Redesigning a nanobody against a four-helix bundle protein

The target is a four-helix bundle protein from Candidatus Uhrbacteria: MFDFEKLVAYQKAKEVNQKIQKILIDKKINAFLRDQLYRASVSMVINIAEGTGKLSKQDRKNFYVISRGSVFECASLLELICDENIITNKELVNLKSNLEEVSRLLSGLINSFTK

The starting nanobody, numbered sequentially along its chain, is: QVQLQESGGGLVQPGGSLRLSCAASGSVSSILYEGWYRQPPGKQREWVATILVLGSTVYADSVKGRFAISRDNAKNTVYLQMNDLKPEDTAVYYCNAQTVPEESWGQGTQVTVSS

The two are predicted to dock like this:
């Protein structure tokens, strides 16, 4: 079992990514927005996994910072998709709540290395 | 495959500026995000900056406020504007591009900050 599989941040990011992937499959979304949301969501997840594979604490922190940036991009793209009436405001609020949790977990990991 | 070519390194006095360029070619549509790393003399390679899917930027603490990463999608080129350069910024600077599942690196360009 890889170390990243044990991280709550990875588990929660993977869960949000699964919800986002379902939206990408089920909804008719502009091709540009679809591609950007897919890439941002994948980036969120893979950077947590890559961070756990690094030996140095600074390298781990750097990947978590990149992942958190991708979380913010996912939230922004989902707001745009909601503005297009592709998802409901209730769906948006739920997805953002999940993303905010991932962001808080990543911030905790980042702050553990800053000092 | 993605090929990366850095340029713009050189010798500069403390307080000076340089702009690095990284031209990407090949399978550029597969790139999730790009960034810059550097390797100071006798030290491990360290992260400098990343530009994300939507163009959001994230920076290492040591360069925040002095360095700016940007991207010109028409030219498939990423830039690193380095201002207020200090002797500790002396390093070989590497361009990096992340795809799934691999990453690509340039050959590096030398930046030397010396009076």
């Amino acid at each position: 079992m890889f170390d990243f599989e044990k991280l709550v941040a990875y588990q929660k990011a993977k869960e949000v990514n699964q919800k986002i992937q379902k939206i990408l499959i089920d909804k008719k979304i502009n091709a540009f927005l679809r591609d950007q949301l897919y890439r941002a969501s994948v980036s969120m997840v893979i950077n947590i996994a890559e961070g756990t594979g690094k030996l140095s604490k600074q390298d781990r922190k750097n990947f978590y910072v990149i992942s958190r940036g991708s979380v913010f991009e996912c939230a922004s793209l989902l707001e745009l998709i909601c503005d297009e009436n592709i998802i409901t405001n209730k769906e948006l609020v739920n997805l953002k709540s999940n993303l905010e949790e991932v962001s808080r977990l990543l911030s905790g990991l980042i702050n553990s290395f800053t000092k | 495959q993605v090929q990366l070519q850095e340029s713009g390194g050189g010798l500069v006095q403390p307080g000076g500026s340089l702009r690095l360029s990284c031209a990407a070619s090949g399978s550029v549509s597969s790139i999730l995000y790009e960034g810059w790393y550097r390797q100071p003399p006798g030290k491990q390679r360290e992260w400098v900056a990343t530009i994300l899917v939507l163009g959001s930027t994230v920076y290492a603490d040591s360069v925040k406020g002095r360095f700016a990463i940007s991207r010109d999608n028409a030219k498939n080129t990423v830039y690193l504007q380095m201002n207020d350069l200090k002797p500790e910024d002396t390093a070989v600077y590497y361009c990096n591009a992340q795809t799934v599942p691999e990453e690509s690196w340039g050959q590096g360009t030398q930046v030397t900050v010396s009076s």

All structures and binding effects here are computed, not measured.

The first design, Leu52→Tyr/Val58→Ala, is predicted to diminish binding sharply. Both replacements are in the nanobody's CDR2 loop, where Leu52 rests against the target's Gly69 and Glu73, and Val58 covers its Val65. The variant cannot be placed reliably on the target, so the effects of enlarging one side chain and trimming the other are hard to separate. The starting sequence remains the parent, the best design so far and the basis for the next.

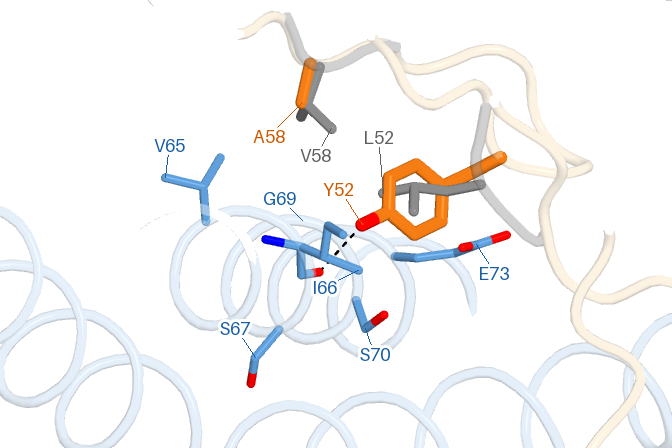
Leu52→Tyr/Val58→Ala near target Val65, Gly69 and Glu73, with old side chains in gray, new ones in orange and target residues in blue. Only one of the repeated predictions is pictured each time, with dashes for its possible hydrogen bonds; some don't hold up in repeat predictions, and the text doesn't count them.

Leu54→Ala/Gln98→Arg is predicted to boost binding greatly. In CDR3, Gln98 only grazes the target's Ile46 and Glu50, whereas arginine lies against Ile46 and forms a salt bridge with Glu50. In CDR2, Ala54 gives up the leucine's contacts with target Gln36 and Leu77 but keeps its backbone hydrogen bond to Glu73. Its neighbors engage more closely: Val53 touches target Ala40 and gains a backbone hydrogen bond to Gln36, and Gly55 gains one to Glu73. The charge pair and the better-seated loop may both contribute. This design becomes the parent.

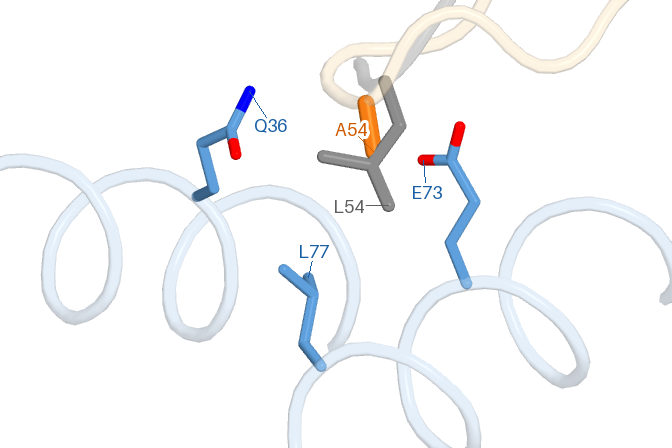
Leu54→Ala beside target Gln36, Glu73 and Leu77.

With Ile31→Ser/Glu103→Met, the nanobody is predicted to boost its binding. Glu103 in CDR3 holds a negative charge near the target's Glu50, and methionine removes that likely repulsion while making a hydrophobic contact with target Phe63. In CDR1, position 31 hydrogen-bonds to target Arg39 through its backbone with either side chain. The nanobody's Arg98 loses touch with Ile46 but retains its salt bridge. Position 103 offers the clearer explanation, though it is not tested alone, and both replacements are carried forward.

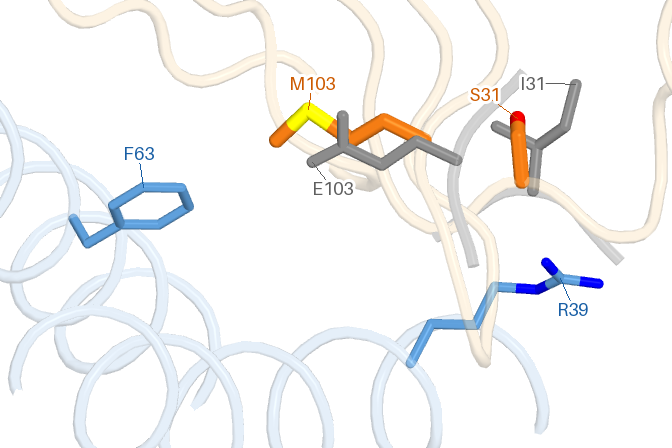
Ile31→Ser/Glu103→Met with target Arg39 and Phe63.

Ser29→Thr/Arg98→Thr is predicted to diminish binding by a wide margin. Thr29 in CDR1 makes the same backbone hydrogen bond to target Arg39 as serine does. Thr98, short and uncharged, loses the salt bridge to target Glu50 and finds no stable contact in its place. That lost charge pair is the likelier cause, and the parent is kept.

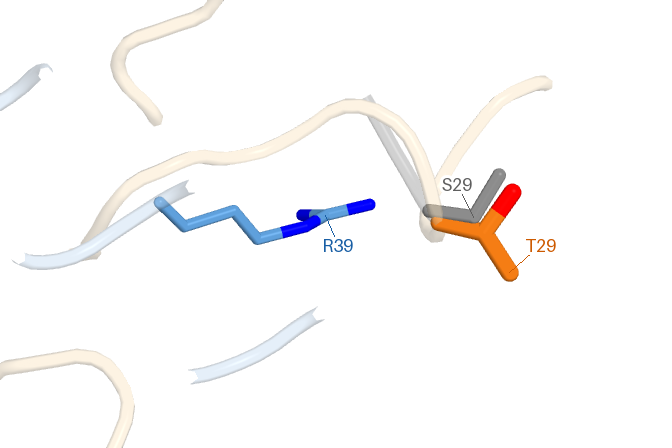
Ser29→Thr next to target Arg39.

The next design, Tyr33→Asn/Val58→Ile, is predicted to diminish binding. Tyr33 in CDR1 spreads across the target's Ser43, Asn47 and Ile66 and hydrogen-bonds to Asn47, while the smaller asparagine offers just a hydrogen bond to Ser43. Ile58 still meets target Val65 but no longer Ile66. In the nanobody's framework, Trp47 also loses Ile66, and Asp61 loses its salt bridge to target Lys61. Added contacts from Leu32 to target Val42 and Ser43 apparently cannot make up for uncovering the hydrophobic Ile66, and neither replacement is retained.

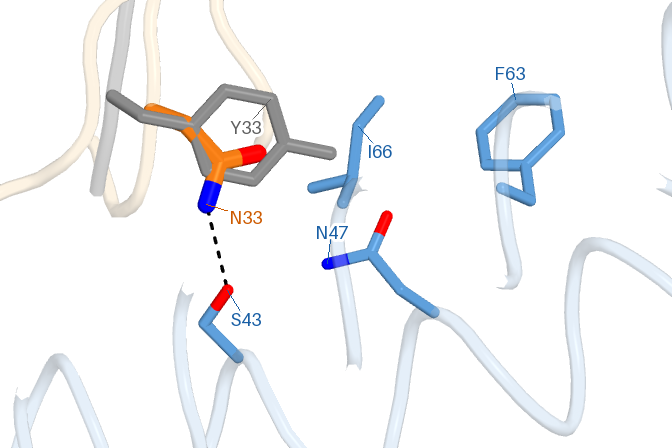
Tyr33→Asn among target Ser43, Asn47, Phe63 and Ile66.

For Ser31→Ile/Val100→Asp, the change is predicted to diminish binding. Restoring Ile31 leaves the backbone hydrogen bond to target Arg39 intact. Val100 in CDR3 brushes the target's Val42 and Ile46, and aspartate brushes only Val42. These small shifts explain little. A charge beside hydrophobic residues may be costly, or serine may be preferable at 31 for reasons the contacts do not show. The parent stands.

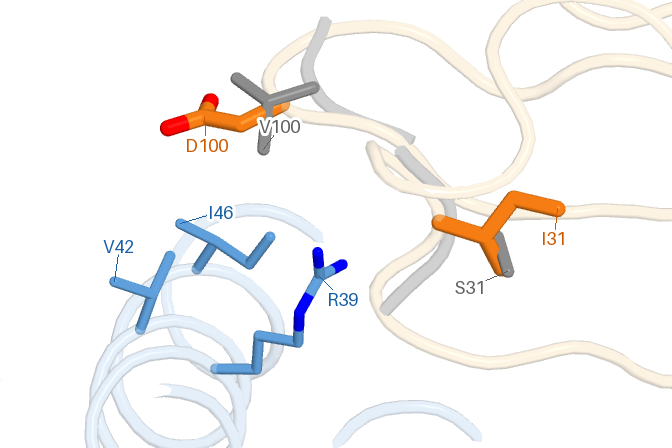
Ser31→Ile/Val100→Asp near target Arg39, Val42 and Ile46.

On its own, Val53→Ala is predicted to boost binding. Alanine sheds the valine's packing against target Gln36 and Ala40, yet still touches Arg39 and keeps the backbone hydrogen bonds to Gln36 and Glu73. Meanwhile, the nanobody's Ala54 reaches target Leu77, and its Arg98 regains Ile46. Removing a branched side chain probably lets the loop settle more comfortably against the helices, so a residue can help while touching less of the target itself. Ala53 joins the parent.

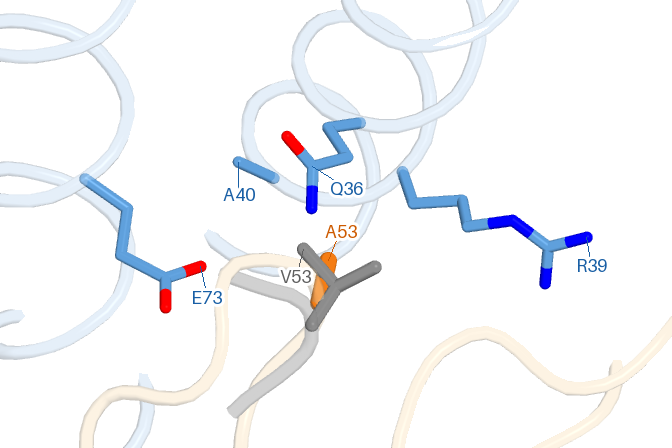
Val53→Ala with target Gln36, Arg39, Ala40 and Glu73.

A large change follows from Gly55→Phe/Ser56→Pro, which is predicted to diminish binding. In the parent, both CDR2 residues hydrogen-bond to target Glu73 through their backbones, and Ser56 adds a side-chain bond. The variant loses all of these, with Phe55 leaning on target Ser76 and Pro56 on Gly69 and Phe72. Proline has no backbone NH to donate, and phenylalanine cannot easily adopt the turn shapes open to glycine, so either could disrupt the hold on Glu73. Both are discarded.

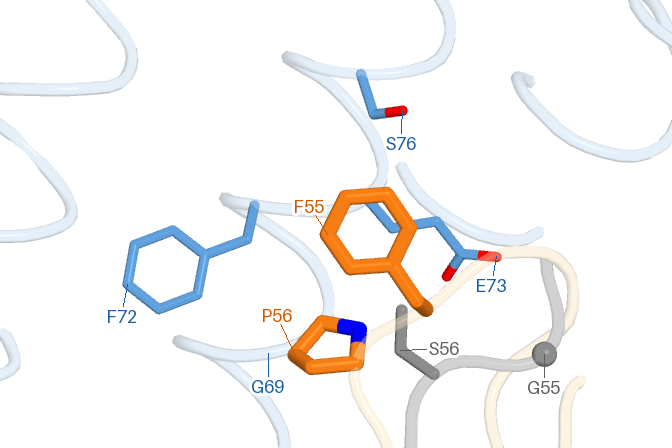
Gly55→Phe/Ser56→Pro beside target Gly69, Phe72, Glu73 and Ser76.

Leu52→Val/Ser56→Asp is predicted to diminish binding severely, and it yields no trustworthy model of the complex. Judging from the parent, valine may be too short to match the leucine's fit against target Gly69 and Glu73. Aspartate would also put a negative charge beside Glu73, where serine supplies a hydrogen bond. Either could be responsible, and the parent is unchanged.

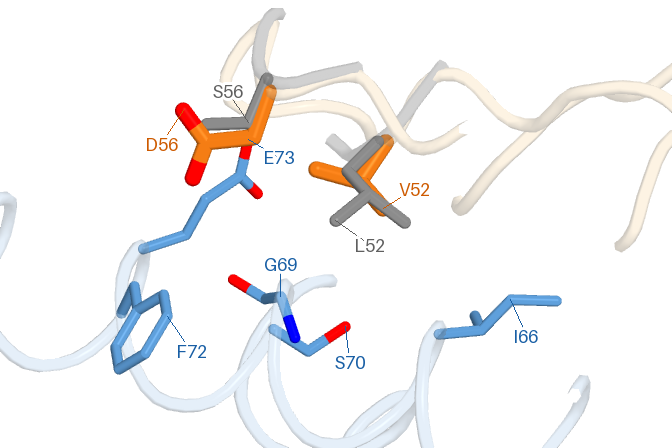
Leu52→Val/Ser56→Asp laid onto the parent's pose, near target Gly69, Ser70 and Glu73.

Leu32→Asp/Met103→Val is also predicted to diminish binding greatly. In the parent, Leu32 in CDR1 nestles against the target's Arg39 and Val42, and Met103 reaches its Phe63. The variant's position on the target is uncertain, so any explanation is tentative. Aspartate might seem a good partner for Arg39, but it removes hydrophobic cover from Val42, and valine may fall short of Phe63. Neither is adopted.

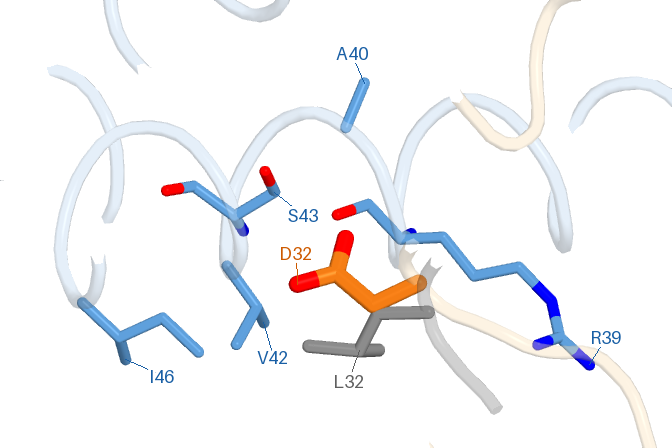
Leu32→Asp laid onto the parent's pose, with target Arg39, Val42, Ser43 and Ile46.

In CDR1, Ser29→Tyr/Tyr33→Met is predicted to diminish binding markedly. Tyr29 loses the backbone hydrogen bond to target Arg39 and makes no lasting contact. Met33 touches target Asn47 without the tyrosine's hydrogen bond or its reach to Ser43 and Ile66, and over in CDR2, Ala54 slips away from target Leu77. Together with the asparagine variant, this suggests that position 33 benefits from a broad ring with a polar tip, although both tests include another replacement. The parent is retained.

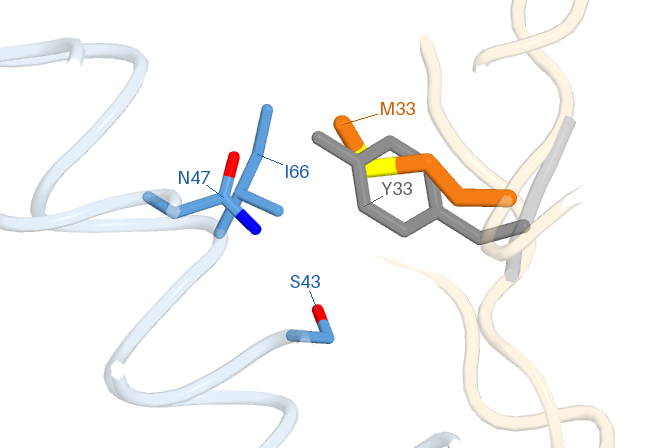
Tyr33→Met beside target Ser43, Asn47 and Ile66.

Back in CDR2, Ala53→Ser/Ala54→Met is predicted to diminish binding. Ser53 still touches target Arg39, but it hydrogen-bonds to Gln36 and Glu73 through its side chain, where alanine uses its backbone. Met54 keeps the contacts with target Glu73 and Leu77, extends to Phe32 and Gln36, and adds a backbone bond to Gln36. The broader contact does not explain the outcome. Perhaps burying a hydroxyl or ordering a flexible methionine costs more than it returns. Both alanines stay.

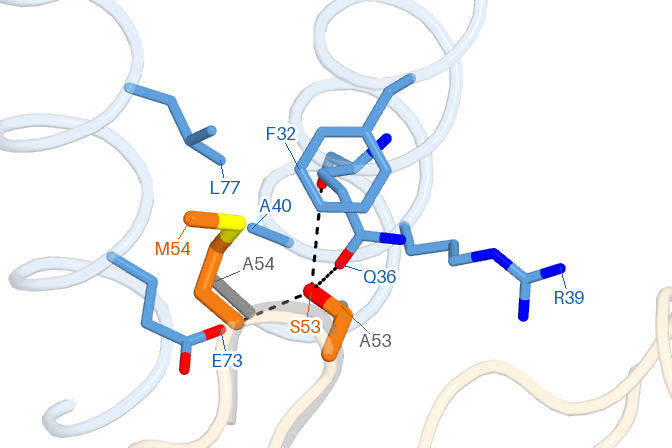
Ala53→Ser/Ala54→Met with target Phe32, Gln36, Arg39, Glu73 and Leu77.

The combination Ala54→Val/Met103→Glu is predicted to diminish binding. Val54 preserves the alanine's interactions with target Glu73 and Leu77 and adds a contact with Gln36. Glu103 gives up target Phe63 and brings a negative charge back beside Glu50. That reversal fits the earlier gain with methionine, although extra bulk at 54 may play a part too. The parent carries on.

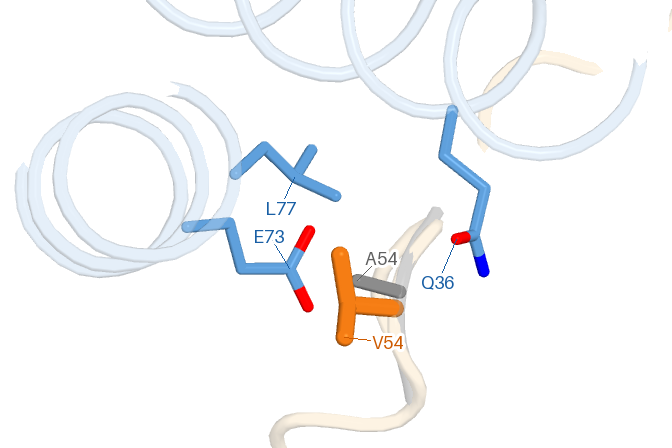
Ala54→Val next to target Gln36, Glu73 and Leu77.

Ser56→Ala is predicted to leave binding about the same. Alanine loses the side-chain hydrogen bond to target Glu73 but still sits against that residue and bonds to it through the backbone. The hydroxyl therefore seems dispensable. With the proline and aspartate designs in mind, what probably matters at 56 is a small, uncharged residue with a free backbone NH. With no clear gain, the parent keeps serine.

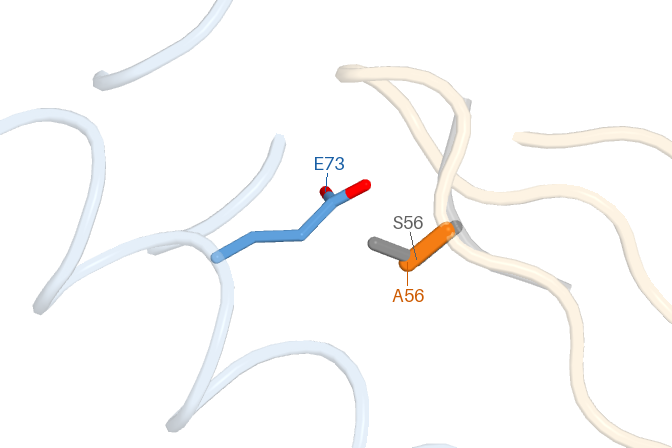
Ser56→Ala beside target Glu73.

Leu32→Ser/Thr50→His is predicted to diminish binding steeply, leaving no dependable placement for the nanobody. Serine would provide little of the leucine's cover for target Arg39 and Val42. In CDR2, histidine would have to fit a larger ring where Thr50 meets target Ile66. Both polar replacements of Leu32 accompany large losses, which suggests a need for hydrophobic bulk, though neither is tested alone. The design is set aside.

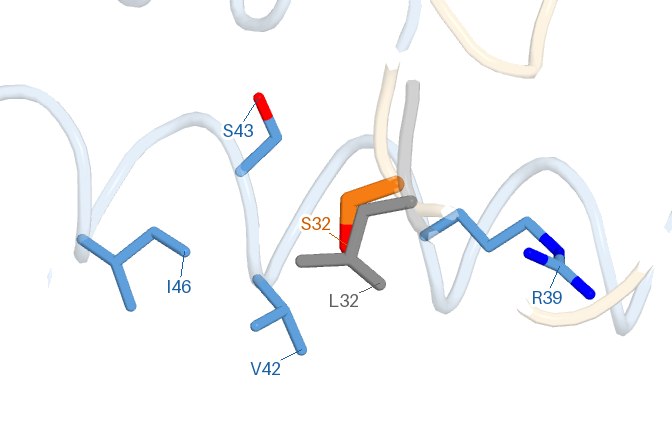
Leu32→Ser laid onto the parent's pose, near target Arg39, Val42, Ser43 and Ile46.

As a single replacement, Leu52→Tyr is predicted to diminish binding strongly. Tyrosine keeps the leucine's contacts with target Gly69 and Glu73, extends to Ile66 and Ser70, and hydrogen-bonds to the backbone of Ile66. Its neighbors suffer, however: Thr50 loses target Ile66, Val58 loses Val65, and Ala53 loses its backbone bond to Glu73. The ring appears to wedge CDR2 out of place, which could also account for the result of the first design. Leucine stays.

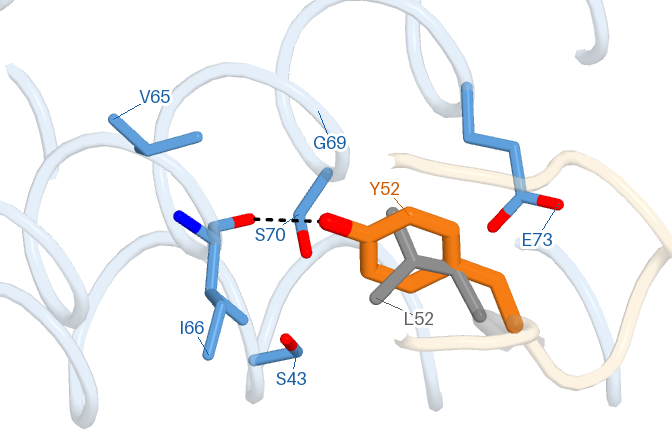
Leu52→Tyr among target Val65, Ile66, Gly69, Ser70 and Glu73.

Leu52→Ser is predicted to diminish binding drastically, and no convincing complex emerges. Target Gly69 has no side chain, leaving a shallow hollow on the helix that leucine seems to fill and a small, polar serine would not. Alongside the tyrosine and valine results, this points to a narrow preference in size and shape. The parent is kept.

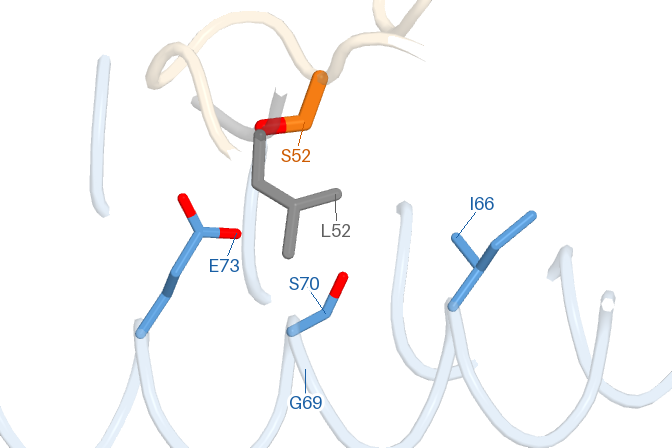
Leu52→Ser laid onto the parent's pose, with target Ile66, Gly69, Ser70 and Glu73.

The best design overall carries Ile31→Ser/Val53→Ala/Leu54→Ala/Gln98→Arg/Glu103→Met. It has a confidently modelled interface and is predicted to bind far better than the starting nanobody. Its sequence is: QVQLQESGGGLVQPGGSLRLSCAASGSVSSSLYEGWYRQPPGKQREWVATILAAGSTVYADSVKGRFAISRDNAKNTVYLQMNDLKPEDTAVYYCNARTVPEMSWGQGTQVTVSS

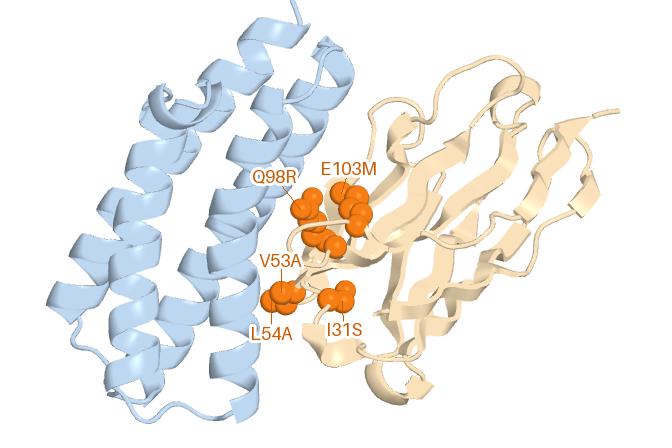
The final complex, with the target in pale blue, the nanobody in pale orange and side chains that differ from the start as orange spheres.

Against this target, the predictions favor a compact CDR2 whose backbone, from 53 to 56, hydrogen-bonds to the target's Glu73. That means alanine at 53 and 54, glycine at 55, and serine or alanine at 56, with leucine at 52 fitted against target Gly69. In CDR1, they favor backbone bonds from Ser29 and Ser31 to target Arg39, a hydrophobic Leu32 against Arg39 and Val42, and Tyr33 spanning Ser43, Asn47 and Ile66. The nanobody's Trp47, Thr50 and Val58 complete the cover over the target's Val65 and Ile66, and its Asp61 pairs with target Lys61. In CDR3, the preference is for a long, positive side chain at 98 to meet target Glu50 and a long, hydrophobic one at 103 to reach Phe63.

The predictions most directly disfavor tyrosine or serine at 52 and valine at 53. Evidence from paired replacements also argues against negative charges near the target's Glu50 or Glu73, polar residues at 32, losing the ring at 33, and bulk or proline in the CDR2 turn. Extra contacts at one position appear to be worth little if they cost its neighbors their fit.